# Fitting an antibody to the charged and aromatic face of a PIN-like protein

This site asks a binder to handle several kinds of chemistry at once. It has glutamates that are costly to bury without partners, an arginine and a lysine of opposite charge, and tryptophans and aliphatic side chains that offer nonpolar surface. The target is a bacterial PIN-like protein of the DUF5615 family, and the binder is an antibody Fv.

Target sequence: MKILLDHNLDRRLKNSLSDFECWTTQEMGWSNAQNGELLSLAEVEGFAVLLTADANIKAQQNLSGRLISVLVLRALNNRLVTHIEMLEDVRSELSKIRKGEVVEIFHR

Starting Fv: VH: EVQLVESGGGLVRPGRSLRLSCTVSGFLFHYYPMSWVRQAPGKGLEWISFIGDEKNGETKEYAASVKGRFTISRDDSKNIAYLQMNSLKTEDTAVYYCTRAVGSDSPSGYAAYFNVWGQGTTVTVSS VL: DIQMTQSPSSLSASVGDRVTITCRTSQDISDKLAWYQQKPGKAPKLLIFDADDLRTGVPSRFSGSGSGTVFTLTISSLQPEDFAAYYCQQYYNFPPTFGQGTRLEIK

Residues marked HC or LC belong to the binder's heavy or light chain, and unmarked residues are the target's. Numbering runs sequentially along each chain. Each step is compared with the parent, meaning the best design so far. All structures and binding effects here are computed and would need confirming at the bench.

## CDR-H1 beside Trp30

Step 1 is HC Tyr32Met. The tyrosine lies against Trp30 and hydrogen bonds to both Trp30 and Glu45. Against the parent, the variant loses heavily on predicted affinity. It yields no reliable bound structure, so its contacts are unknown. Methionine is flexible and poor at hydrogen bonding, which may leave Trp30 without a suitable partner.

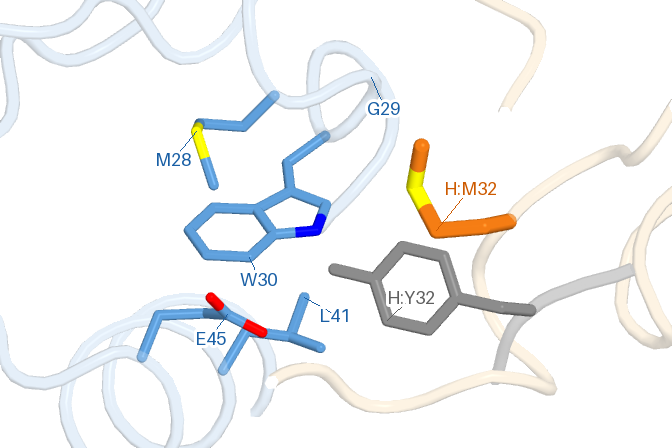
HC Tyr32Met near Trp30, Leu41 and Glu45, with the old side chain gray, the new one orange and target residues blue. Throughout, dashed lines are the polar contacts of just the one model drawn; only those that persist from model to model count as bonds in the text.

## CDR-L2 around Arg11, Lys14 and Trp23

Step 2, LC Asp53Thr, replaces an aspartate that forms a salt bridge with Arg11. The predicted outcome is a large loss of affinity, and the complex cannot be placed with confidence. Threonine is short and neutral, so it probably gives up the ion pair and offers little in return.

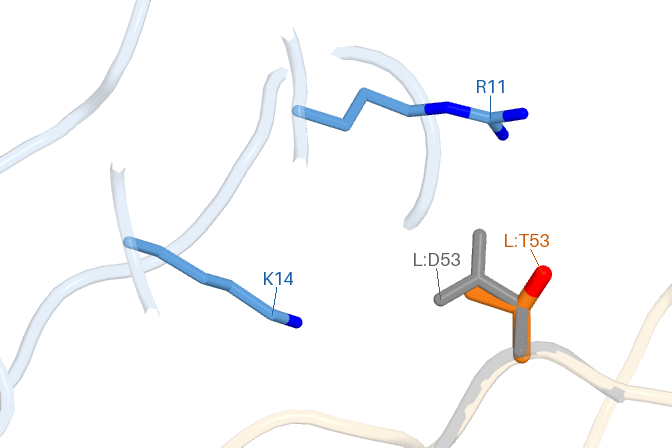
LC Asp53Thr laid onto the parent's pose, with Arg11 and Lys14.

Step 3 is LC Thr56Glu. This threonine hydrogen bonds to Lys14, Glu27 and the backbone of Cys22, and rests on Trp23, while its own backbone also bonds to Glu27. The variant is expected to bind far less tightly than the parent. No trustworthy pose emerges, but a longer, negative side chain would plausibly disrupt that network and repel Glu27.

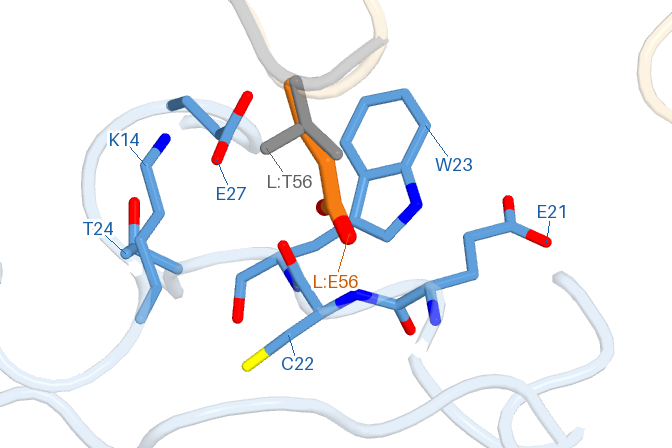
LC Thr56Glu laid onto the parent's pose, with Lys14, Cys22, Trp23 and Glu27.

Step 4, LC Arg55Ser, shortens a residue that leans on Trp23. The change is predicted to be detrimental to binding. The pose is again uncertain, though serine seems too small to cover an indole ring as arginine can.

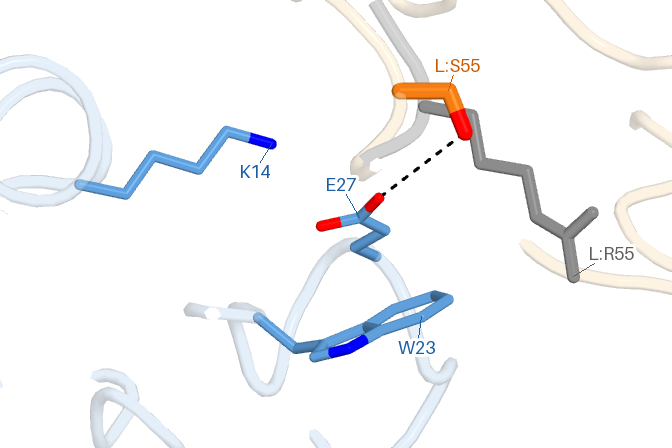
LC Arg55Ser with Lys14, Trp23 and Glu27.

Step 5, LC Asp53Tyr, puts a ring in place of the aspartate paired with Arg11. With it, the target should be held about equally tightly in the model, so the parent stays. The tyrosine packs against Arg11, Lys14 and Glu27 and hydrogen bonds to Thr24. Elsewhere, HC Lys55 gains a salt bridge to Glu37 and LC Arg55 leaves Trp23. Broad packing apparently compensates for the lost charge, as threonine could not.

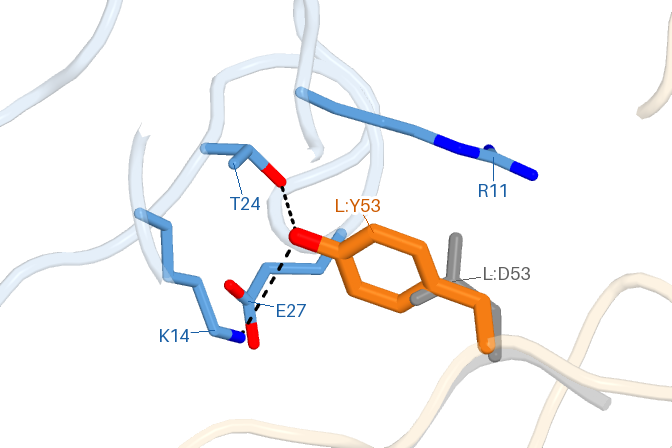
LC Asp53Tyr with Arg11, Lys14, Thr24 and Glu27.

## The heavy chain facing Glu45 and Glu37

Step 6 is HC Arg100Lys, at the CDR-H3 residue that forms a salt bridge with Glu45. The variant falls far behind the parent on predicted affinity and has no dependable pose. Since the charge is unchanged, arginine's reach and its flat, multi-donor guanidinium group are likely what matter.

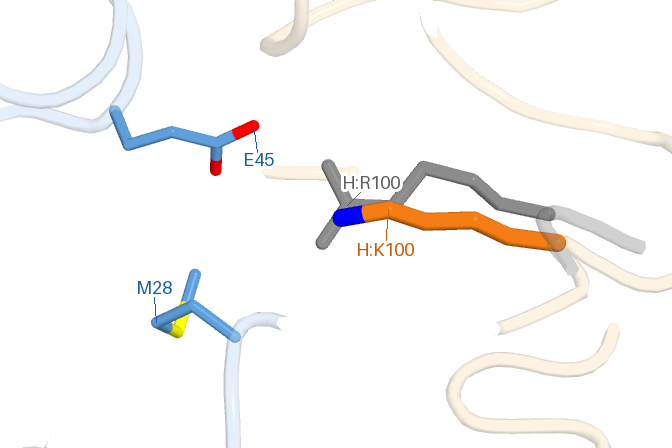
HC Arg100Lys with Met28 and Glu45.

Step 7 combines HC Tyr31Trp, HC Asp105Ile and LC Asp50Gly. HC Tyr31 sits against Trp30, Glu37 and Leu41, HC Asp105 has no lasting target contact, and LC Asp50 grazes Arg11. The prediction is a loss of affinity, with no well-defined complex. Tryptophan might crowd its neighbors, and glycine removes a negative charge near Arg11, but no single change can be blamed.

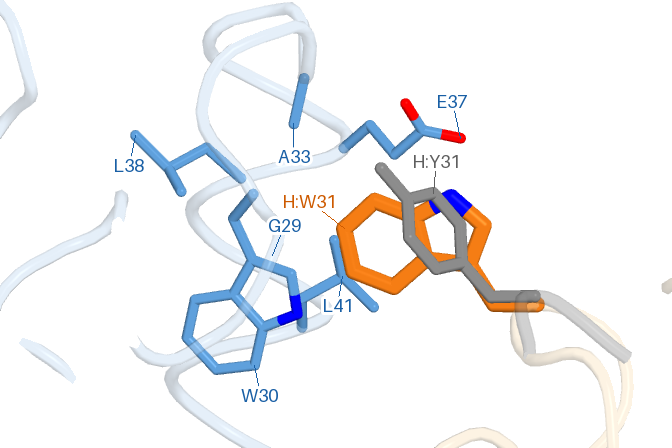
HC Tyr31Trp laid onto the parent's pose, with Trp30, Ala33, Glu37 and Leu41.

Step 8 combines HC His30Tyr, HC Glu58Tyr and LC Asp31Asn, replacing residues that make no steady contact with the target. The variant is predicted to bind more tightly and becomes the parent, with all three changes carried forward. HC Tyr30 just brushes Glu37 and the other two still make no steady contact, so contacts explain little. Shedding negative charge may help against a glutamate-rich site, though the credit belongs to the set.

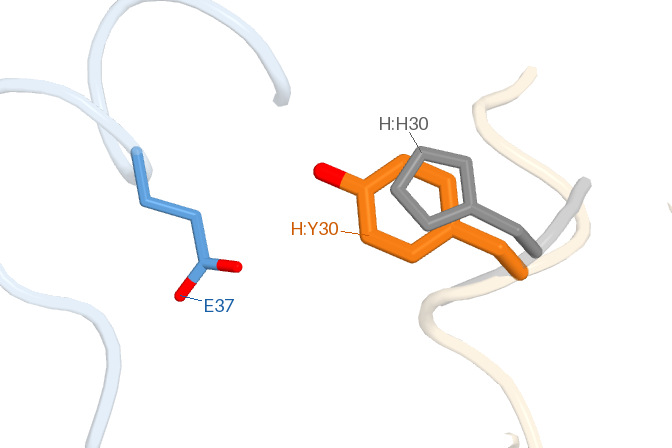
HC His30Tyr with Glu37.

Step 9 is HC Tyr32His, at the tyrosine that packs against Trp30 and bonds to it and to Glu45. The change is predicted to be strongly beneficial and is kept. Histidine retains only the hydrogen bond to Trp30, so a shorter contact list accompanies a better result. A compact polar ring may keep the useful bond while letting the loop settle more comfortably.

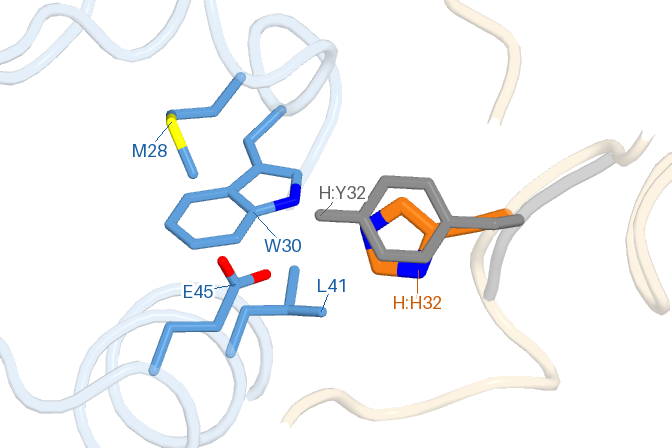
HC Tyr32His with Met28, Trp30, Leu41 and Glu45.

## CDR-H2 and CDR-H3 at the rim

Step 10, HC Asp53Asn, neutralizes a CDR-H2 residue with no steady target contact. The model expects the target to be held more tightly, and this becomes the parent. The asparagine makes no steady contact either. However, HC Tyr30 now hydrogen bonds to Glu37 and HC Tyr113 to the backbone of Gln26, while a salt bridge that the previous parent made between HC Lys55 and Glu37 disappears. The effect looks indirect, perhaps through reduced repulsion or a shift in the loops.

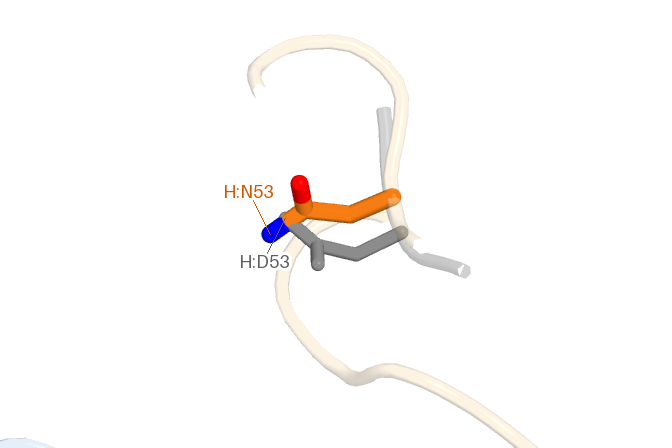
HC Asp53Asn, with no target residue close enough to be drawn.

Step 11 pairs HC Tyr110His with HC Tyr113Phe. The first tyrosine has no persistent contact, and the second makes that bond to the Gln26 backbone. The variant beats the parent on predicted affinity, and both changes are kept. HC His110 stays off the target and HC Phe113 only skims Gln26. The hydrogen bond seems dispensable here, but the contacts do not explain the gain.

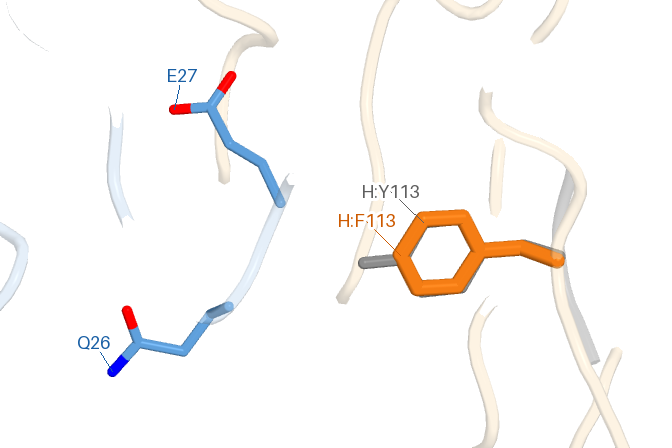
HC Tyr113Phe with Gln26 and Glu27.

## CDR-H1 and CDR-H3 along Glu27 to Glu45

Step 12 combines HC Gly26Ala, HC Tyr31Phe and HC Phe113Trp. The glycine lightly touches Val44 and Glu45, and the phenylalanine lightly touches Gln26. The tyrosine packs against Trp30, Ala33, Glu37 and Leu41 and bonds to the Ala33 backbone. Predicted affinity is about unchanged, so the parent stands.

HC Ala26 touches as lightly as glycine, HC Phe31 keeps the packing without the bond, and HC Trp113 rests on Glu27. HC Gln3 gains a hydrogen bond to Glu45 and HC Arg100 one to the Met28 backbone, while HC Val2 leaves Glu45. These gains and losses may simply cancel.

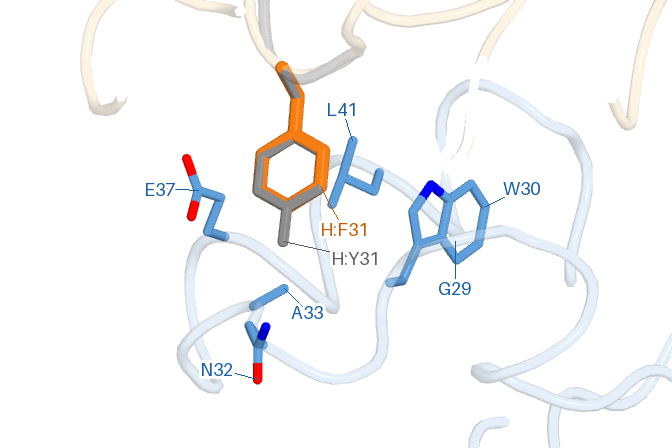
HC Tyr31Phe with Trp30, Ala33, Glu37 and Leu41.

Step 13 tries HC Arg100Lys on the current parent, where the arginine still pairs with Glu45. The variant is expected to bind less tightly. Lysine does form the salt bridge, but HC Val2 loses its packing against Glu45. Together with step 6, this suggests that the geometry of the ion pair matters as well as its charge.

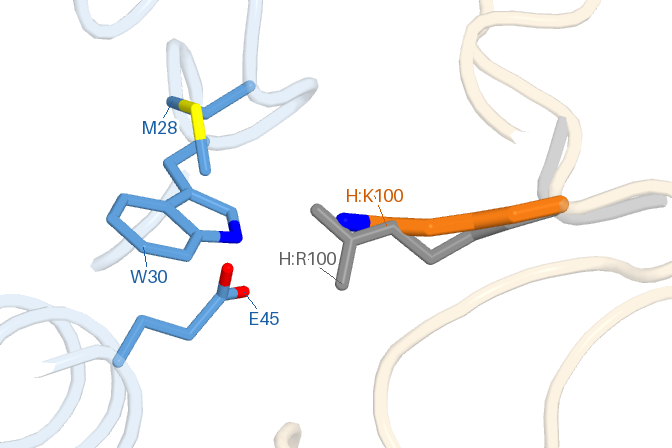
HC Arg100Lys with Met28, Trp30 and Glu45.

Step 14, HC His32Val, removes the ring that hydrogen bonds to Trp30. It is predicted to harm binding. Valine makes no steady contact, and a regained salt bridge from HC Lys55 to Glu37 does not make up the difference. Small size alone appears insufficient, since valine, like methionine, cannot replace the hydrogen bond.

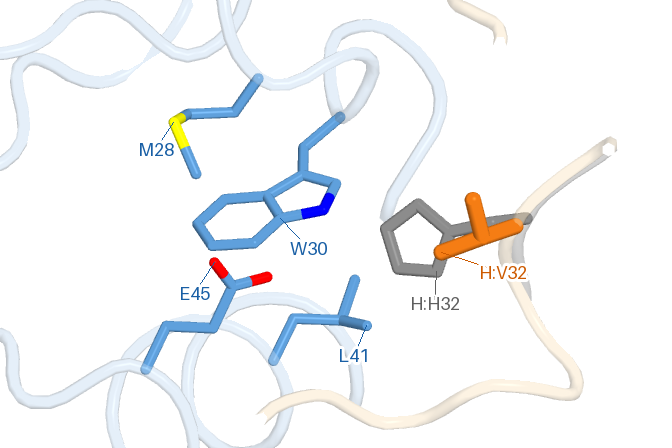
HC His32Val with Met28, Trp30, Leu41 and Glu45.

Step 15, HC His32Tyr, swaps the same Trp30-bonded histidine for the original residue. In the model, the target is then held far more weakly. Tyrosine packs against Trp30 and bonds to Trp30, Glu45 and the Met28 backbone, yet neighboring HC Tyr31 loses its bond to the Ala33 backbone. As in step 9, the larger ring may earn its extra contacts at the expense of the loop's overall fit.

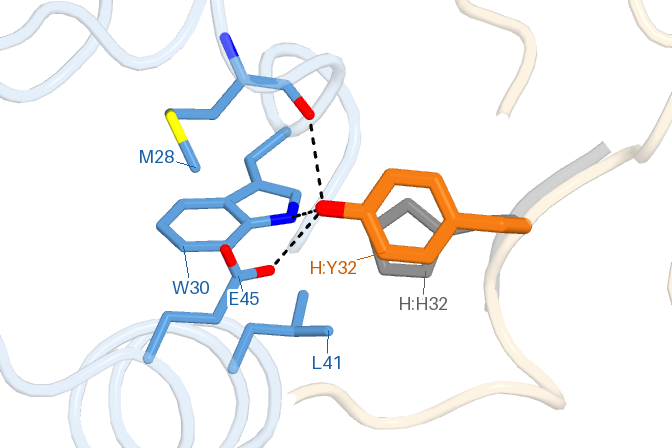
HC His32Tyr with Met28, Trp30, Leu41 and Glu45.

## The whole interface

The best design is the one from step 11, which has a confidently modelled interface and is predicted to bind far better than the start. It carries HC His30Tyr, HC Tyr32His, HC Asp53Asn, HC Glu58Tyr, HC Tyr110His, HC Tyr113Phe and LC Asp31Asn.

Final Fv: VH: EVQLVESGGGLVRPGRSLRLSCTVSGFLFYYHPMSWVRQAPGKGLEWISFIGNEKNGYTKEYAASVKGRFTISRDDSKNIAYLQMNSLKTEDTAVYYCTRAVGSDSPSGHAAFFNVWGQGTTVTVSS VL: DIQMTQSPSSLSASVGDRVTITCRTSQDISNKLAWYQQKPGKAPKLLIFDADDLRTGVPSRFSGSGSGTVFTLTISSLQPEDFAAYYCQQYYNFPPTFGQGTRLEIK

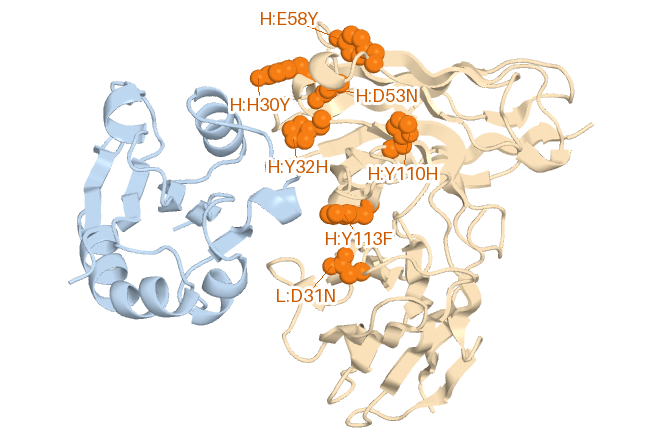
The final complex, with the target pale blue, the binder pale orange and side chains that differ from the start as orange spheres.

On the heavy chain, the predictions favor histidine at HC 32 to hydrogen bond with Trp30, and arginine at HC 100 to pair with Glu45. An aromatic ring at HC 31 covers Trp30, Ala33, Glu37 and Leu41. HC Tyr30 bonds to Glu37, and HC Leu28, never varied, lies against Ser40, Leu41 and Val44. At the rim, neutral asparagine is preferred to aspartate at HC 53.

On the light chain, they favor keeping CDR-L2 as it is. LC Asp50 and LC Asp53 meet Arg11, with the latter also reaching Lys14, although tyrosine is tolerated at LC 53. The long LC Arg55 covers Trp23, and the small, polar LC Thr56 links Lys14, Cys22 and Glu27.

The predictions argue against glutamate at LC 56, threonine at LC 53, serine at LC 55, lysine at HC 100, and methionine, valine or tyrosine at HC 32. They also warn against choosing a residue just because it makes more contacts, since on this target the fit of the whole loop appears to count for more.